Researcher: The target is a GntR family transcriptional regulator from Clostridia: MLVIDKFSRKPIYEQIIEGIEREILTGILAEREQLPSIRELSVKLGINPNTIAKAFLELDRAGVIISSQGRGCFVAADAIERIQERFIPKIAEIRTLAAELASAGIDEKTVQAAVHAAYEENFRKDENL

The starting design is a 63-residue minibinder: PSQEFRDLRRMNRNGYEADLAQITDPEERAEERQFFAETVADLREQYGVTLPEDEALEAEDAQ

Predicted complex (target, then binder):
């Protein structure tokens, strides 16, 4: 179920994108599965249908979903790979942060432990589905 | 009018056509058409597109 915070600074359409992507990555929405219609989501969430259309358009442009005339929207067969590709630039951000920590004299093993802990925490969340 | 307007209208139309394909009751079909019309009217207002401009764009896109 998508959860939208109408009081967040994050635009609602970005929250919809992230929520759909999260459901795909966790298997709640399977690859090739049909998404709810724009009207269905608009009614369910109480959100302007054009805000939902904007989120769908960006997902379609990213290749995460496929929109086709008369058929609605479906999760792309390679949606997980497409979503993960968007996260690859975060590796460069990690390198920048690591360089700053190294310059401050923070031991590499401390940084490695933090990364490992983050991955361990995420793994435990998946087990509690 | 911007390409974003055209793309959003197409996204809404694709959804509308898919929804309409599953509805046989004439009154429910009329309600679906009205929802779509209102949605696109809101989009036109948001992007500053008049109805005649939108109709001209649809004719161009159909070619």
């Amino acid at each position: 179920m998508l959860v939208i915070d109408k009081f967040s600074r994050k635009p609602i359409y970005e929250q919809i994108i992230e929520g759909i992507e999260r459901e795909i990555l966790t298997g709640i929405l399977a690859e090739r599965e049909q998404l709810p219609s724009i009207r269905e989501l608009s009614v369910k969430l109480g959100i302007n249908p054009n805000t939902i259309a904007k989120a769908f358009l960006e997902l379609d442009r990213a290749g995460v979903i496929i929109s086709s005339q008369g058929r609605g929207c479906f999760v792309a067969a390679d949606a997980i790979e497409r979503i993960q590709e968007r996260f690859i630039p975060k590796i460069a951000e990690i390198r920048t942060l690591a360089a700053e920590l190294a310059s401050a004299g923070i031991d590499e093993k401390t940084v490695q432990a933090a990364v490992h802990a983050a991955y361990e925490e995420n793994f435990r969340k998946d087990e509690n589905l | 009018p911007s390409q974003e307007f055209r793309d959003l209208r197409r996204m809404n139309r694709n959804g509308y056509e898919a929804d309409l394909a599953q509805i046989t009751d004439p009154e429910e079909r009329a309600e679906e058409r009205q929802f779509f019309a209102e949605t696109v009217a809101d989009l036109r207002e948001q992007y500053g597109v008049t109805l005649p401009e939108d109709e001209a764009l649809e004719a161009e896109d159909a070619q």

Where does it sit?

Modeller: All structures and outcomes here are computed predictions, untested by experiment. The binder's first helix lies against a hydrophobic target patch of Ala53, Phe56 and Leu57, bordered by Lys54, Asp60 and Arg61, and reaches the stretch from Ser67 to Arg71. Its second helix meets target Arg39, Pro49 and Asn50.

Researcher: In the binder's first helix, Glu4 forms a salt bridge with target Lys54. What does Glu4Val do?

Modeller: It is predicted to impair binding severely. No reliable pose emerges, possibly because valine cannot pair with the positive charges there.

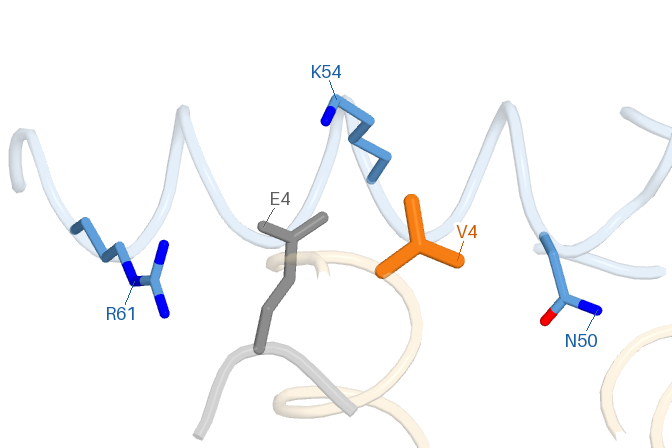
Glu4Val overlaid on the earlier pose, with the old side chain gray, the new one orange, and target Asn50, Lys54 and Arg61 blue. These views use one predicted model apiece and draw its polar contacts as dashes; the description keeps to bonds found in a majority of the models.

Researcher: And Asn12Phe+Glu17Lys? Binder Asn12 hydrogen-bonds to target Asn50, while Glu17 grazes target Gln69 and Gly70.

Modeller: This mutant underperforms badly in silico. Phe12 rests against target Ile38, Pro49, Asn50 and Ala53, and Lys17 against Gly70. Binder Asn14 gains bonds to the target backbone, but the Asn50 hydrogen bond and Glu4's salt bridge disappear. Those polar losses may outweigh the added packing, though neither mutation can be blamed alone.

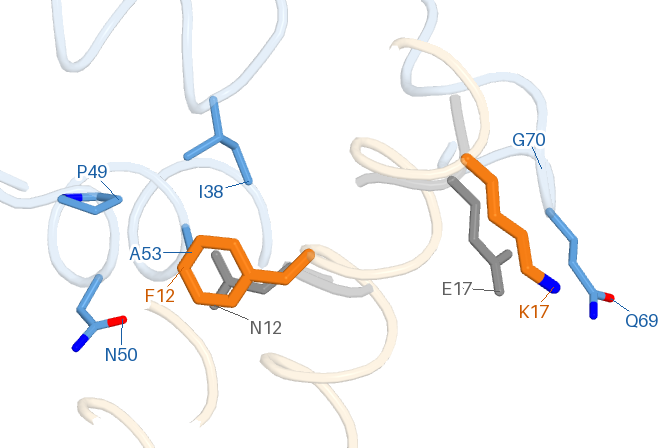
Asn12Phe+Glu17Lys with target Ile38, Pro49, Asn50, Ala53, Gln69 and Gly70.

Researcher: Binder Asp7 touches target Leu57 and pairs with Arg61. Binder Met11 contacts target Ala53, Phe56, Leu57, Asp60 and Ser67. What about Asp7Tyr+Met11Tyr?

Modeller: By the model, it is far less likely to bind, and its placement is uncertain. Losing the charge pair could be responsible, as could crowding by two rings.

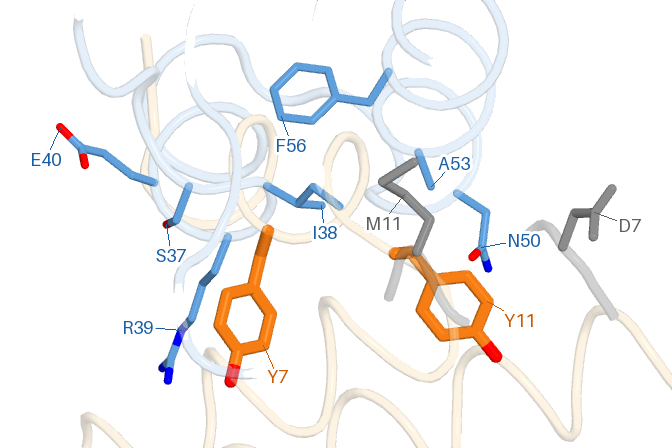
Asp7Tyr+Met11Tyr overlaid on the earlier pose, with target Ile38, Asn50, Ala53 and Phe56.

Researcher: Suppose only the residue facing target Leu57 and Arg61 changes, as Asp7Phe?

Modeller: That is predicted to diminish binding sharply, leaving no dependable pose. An aromatic ring here is damaging by itself, probably because it cannot replace the salt bridge to Arg61.

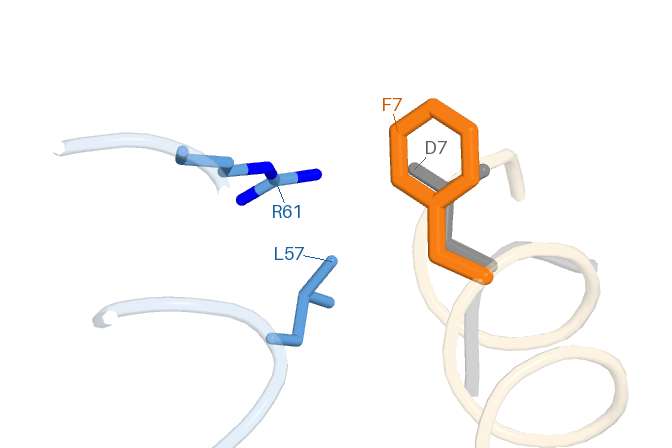
Asp7Phe beside target Leu57 and Arg61.

Researcher: Binder Asn14 hydrogen-bonds to target Ser67 and touches Ser68 and Gln69. Leu43, in the binder's second helix, leans on target Asn50. How does Asn14Gln+Leu43Gln fare?

Modeller: It heavily underperforms the starting design in silico and cannot be placed with confidence. The longer amide at 14 may overshoot its partner, or position 43 may need a nonpolar side chain; the pair leaves this unresolved.

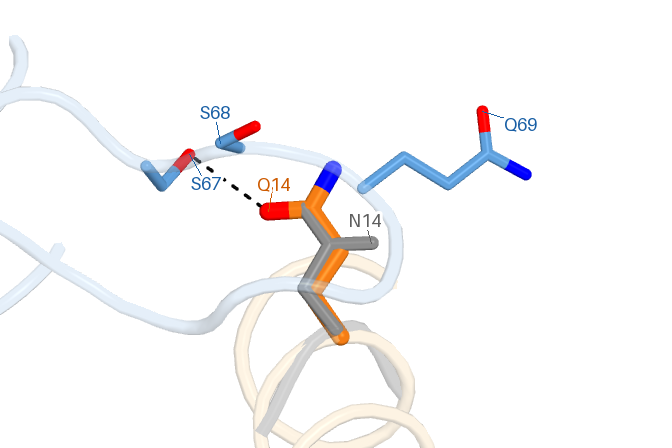
Asn14Gln with target Ser67, Ser68 and Gln69.

Researcher: Neither Gly15 nor Gln22 in the binder's first helix keeps steady contact with the target. What happens with Gly15Asp+Gln22Lys?

Modeller: The pair is predicted to boost binding and becomes the running best. Asp15 settles against target Ser37 and Ile38 and hydrogen-bonds to the Ile38 backbone, while Lys22 only brushes target Gln34. Carboxylates suit exposed backbone NH groups, which offers a plausible explanation, although the two mutations are not separated here.

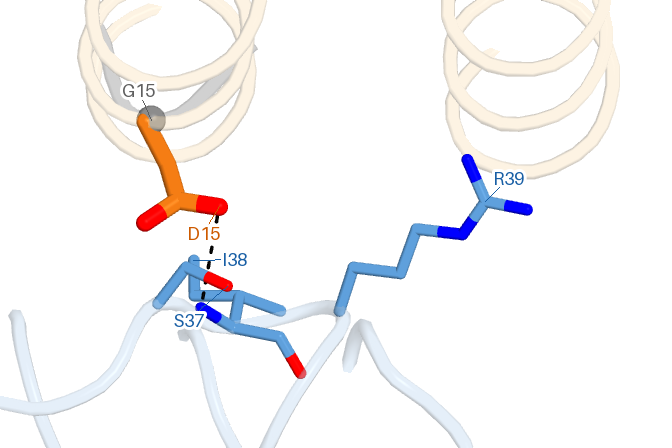
Gly15Asp with target Ser37, Ile38 and Arg39.

Researcher: On that background, what about Asp19Asn? Binder Asp19 hydrogen-bonds to target Ser37.

Modeller: It outperforms the running best in silico and is carried forward. Asn19 only skims target Ser37 and Arg39, and binder Met11 leaves target Ser67. However, binder Asp15 adds a bond to the target's Arg39 backbone, and binder Glu17 gains one to Gln69. Removing a negative charge one helical turn away may let Asp15 seat better.

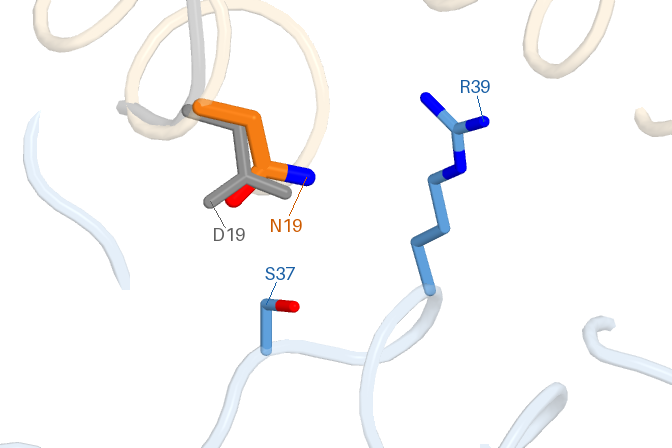
Asp19Asn near target Ser37 and Arg39.

Researcher: Binder Asp15 now bonds to the backbone of target Ile38 and Arg39. What does Asp15Tyr give?

Modeller: A mutant less likely to bind, by the model. Tyrosine touches target Ser37, Ile38, Phe56, Gly72 and Cys73 and bonds to the Cys73 backbone, while binder Met11 loses target Leu57. The broader contact apparently fails to repay the loss of aspartate's backbone bonds.

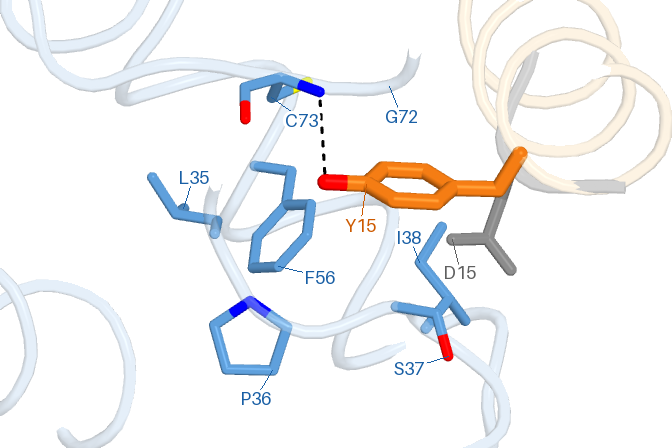
Asp15Tyr among target Ser37, Ile38, Phe56, Gly72 and Cys73.

Researcher: Binder Glu17 bonds to target Gln69 and lies against Gly70. And Glu17Arg?

Modeller: Predicted binding is about unchanged, so Glu17 stays. Arginine makes only glancing contact with those loop residues, suggesting that the Gln69 bond contributes little.

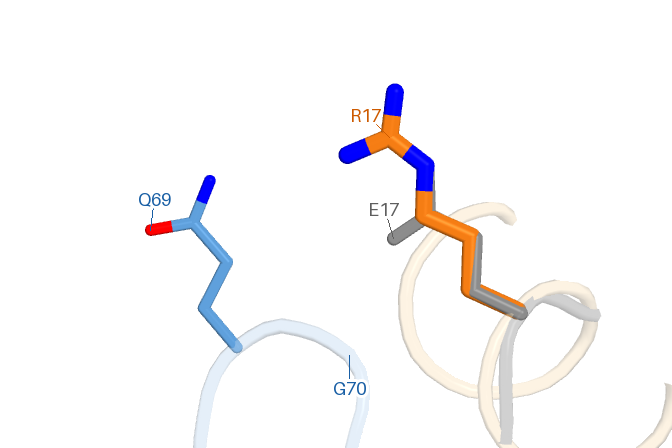
Glu17Arg beside target Gln69 and Gly70.

Researcher: What of Leu8Met+Glu32Tyr? Binder Leu8 nestles against target Ala53, Lys54 and Leu57, and second-helix Glu32 forms a salt bridge with target Arg39.

Modeller: Together they are predicted to impair binding greatly, with no trustworthy pose. Tyrosine removes a charge pair, and flexible methionine may fit less snugly than leucine. Either could account for it.

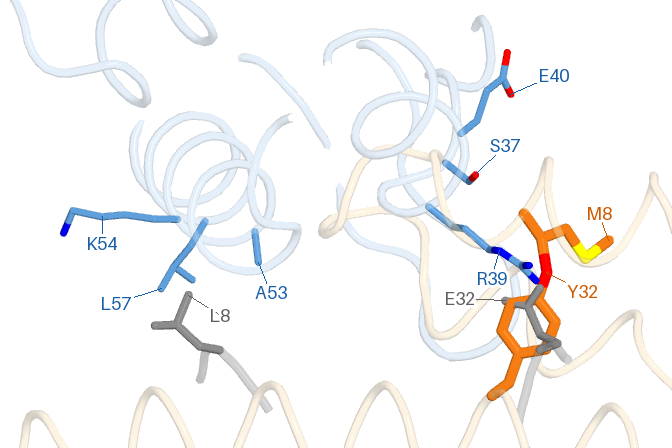
Leu8Met+Glu32Tyr overlaid on the earlier pose, with target Arg39, Ala53, Lys54 and Leu57.

Researcher: Back at binder Glu4, the partner of target Lys54, how does Glu4Asp compare?

Modeller: It roughly matches the running best in silico and is not adopted. The shorter acid pairs with target Arg61 instead. Given the valine result, negative charge seems to matter more here than which basic residue receives it.

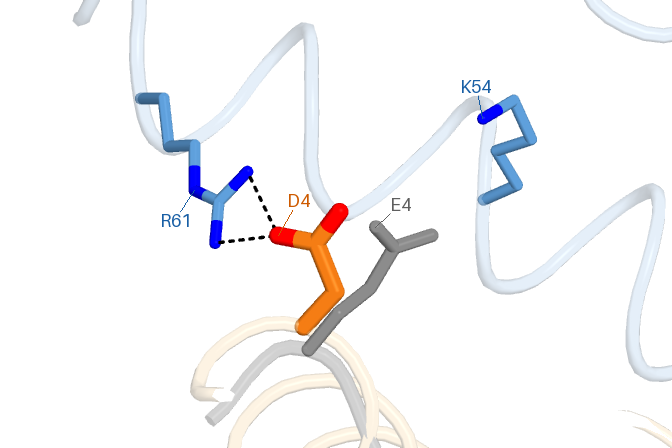
Glu4Asp with target Lys54 and Arg61.

Researcher: And Asp15Leu, replacing the binder's link to the target backbone at Ile38 and Arg39?

Modeller: Leucine is predicted to diminish binding. It contacts target Ile38, Phe56, Gly72 and Cys73, and shifts elsewhere include a new salt bridge from binder Glu31 to target Arg39. Its side chain cannot hydrogen-bond, however, so as with tyrosine, extra packing seems a poor exchange for aspartate's bonds.

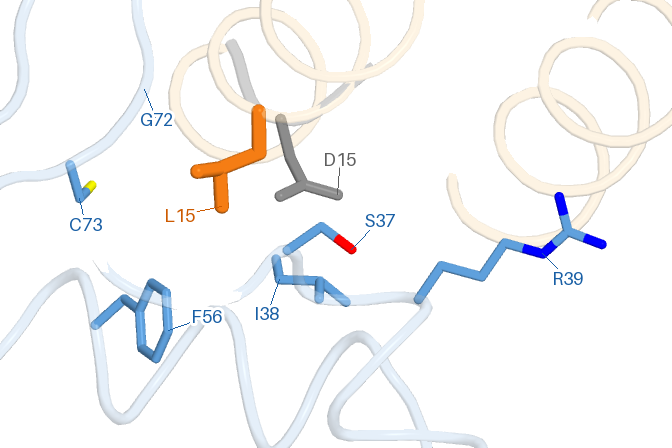
Asp15Leu among target Ile38, Arg39, Phe56, Gly72 and Cys73.

Researcher: Binder Leu8 covers target Ala53, Lys54 and Leu57, whereas binder Arg10 hardly reaches Gln69. What follows from Leu8Gly+Arg10Tyr?

Modeller: Binding becomes far less likely by the model, which finds no convincing arrangement. Glycine removes the hydrophobic side chain and may loosen the helix, though a contribution from Tyr10 cannot be excluded.

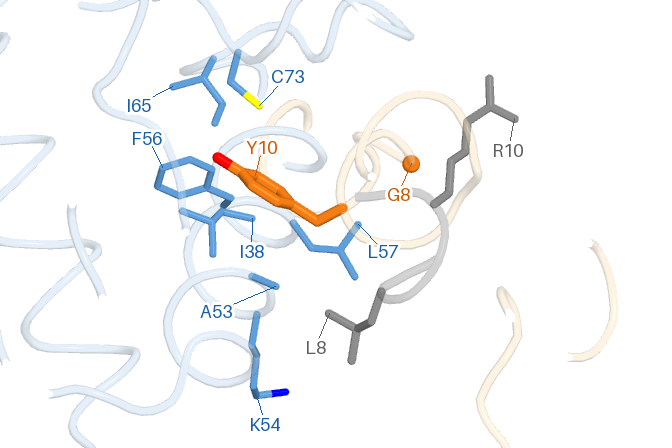
Leu8Gly+Arg10Tyr overlaid on the earlier pose, with target Ala53, Lys54, Phe56 and Leu57.

Researcher: In the binder's second helix, Thr39 touches target Pro49 and bonds through its backbone to Asn50. What about Thr39Ala?

Modeller: It is about as likely to bind, by the model, and threonine stays. Alanine keeps both contacts, so threonine's hydroxyl appears dispensable. Binder Glu17 loses its bond to target Gln69 without evident cost.

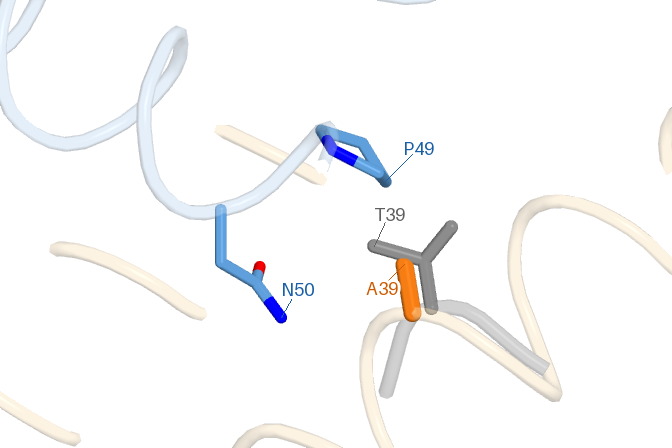
Thr39Ala beside target Pro49 and Asn50.

Researcher: Binder Met11 currently sits against target Ala53, Phe56, Leu57 and Cys73. How does Met11Arg do?

Modeller: It underperforms in silico. Arginine keeps most of that packing, adding a salt bridge to target Asp60 and a hydrogen bond to Ser67. Meanwhile binder Asn14 loses its own Ser67 bond and its contact with target Gly72. Disturbing Asn14 and bringing charge onto a hydrophobic patch may cost more than the new bonds return.

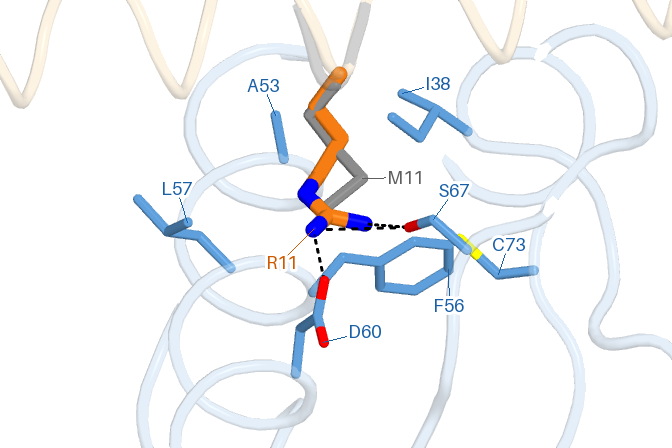
Met11Arg with target Ala53, Phe56, Leu57, Asp60, Ser67 and Cys73.

Researcher: Asp61, in the binder's third helix, has no lasting target contact. What does Asp61Ile do?

Modeller: Predicted binding hardly moves, and the mutation is not kept. Isoleucine also makes no steady contact, presumably because this position lies away from the interface.

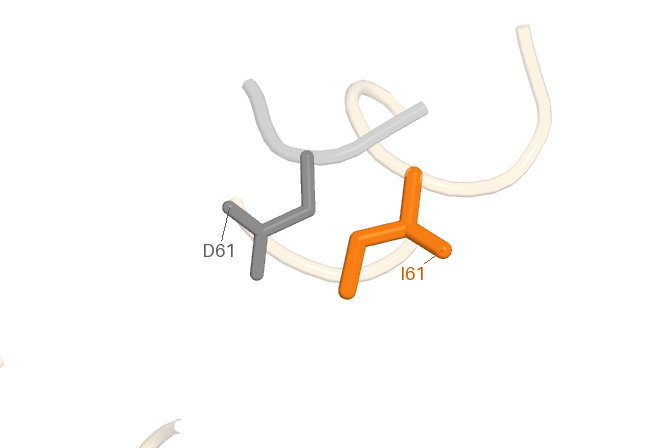
Asp61Ile, with no target residue close enough to draw.

Researcher: Binder Asp42, in the second helix, hydrogen-bonds to target Asn48 and Asn50. And Asp42Glu?

Modeller: The two perform about equally in silico, so aspartate remains. Glutamate keeps only the Asn48 bond, suggesting that this position can spare its link to Asn50.

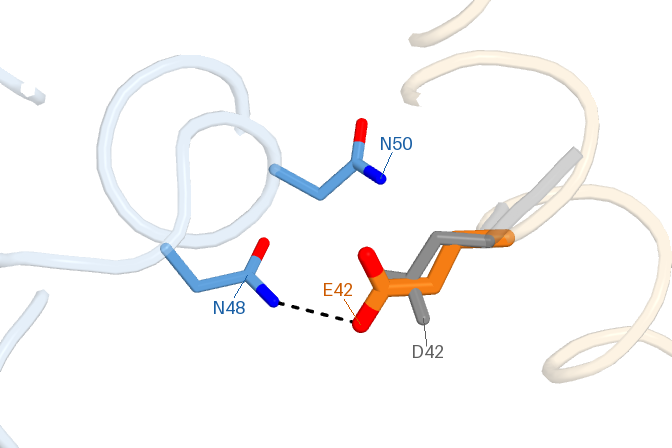
Asp42Glu with target Asn48 and Asn50.

Researcher: Which design is best overall?

Modeller: The one carrying Gly15Asp+Asp19Asn+Gln22Lys: PSQEFRDLRRMNRNDYEANLAKITDPEERAEERQFFAETVADLREQYGVTLPEDEALEAEDAQ

By the model, it is far more likely to bind than the starting design, and its interface is predicted with confidence.

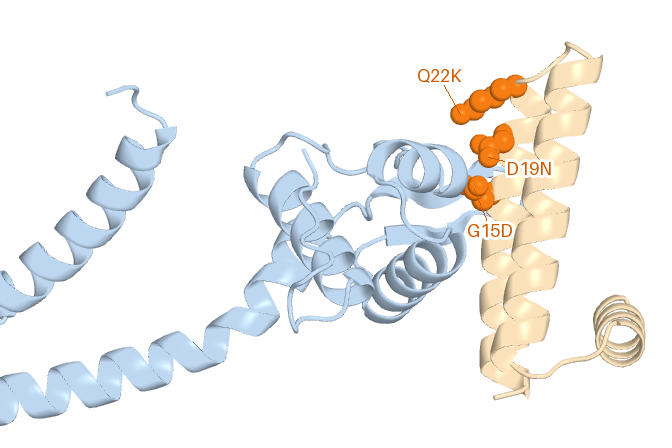
The whole final complex, target pale blue and binder pale orange, with side chains that differ from the start as orange spheres.

Researcher: What does this target want from a binder?

Modeller: The predictions favor aspartate at binder position 15, bonding to the target backbone at Ile38 and Arg39, with neutral asparagine nearby at 19. They also favor acids at 4 and 7, facing target Lys54 and Arg61; either acid serves at 4. Methionine at 11 suits the hydrophobic patch better than arginine.

The modelled interface also uses binder Leu8 on that patch, Asn12 and Leu43 at target Asn50, Asn14 at target Ser67 and the following loop, and Glu32 at target Arg39. These change only in paired mutants, so their individual importance is less certain. Binder Phe35, against target Arg39 and Pro49, is untested, while positions 17, 39, 42 and 61 tolerate the single substitutions tried.

The predictions argue against trading the acids at 4, 7 or 15 for hydrophobic or aromatic side chains, and against gaining contacts at the expense of well-placed hydrogen bonds.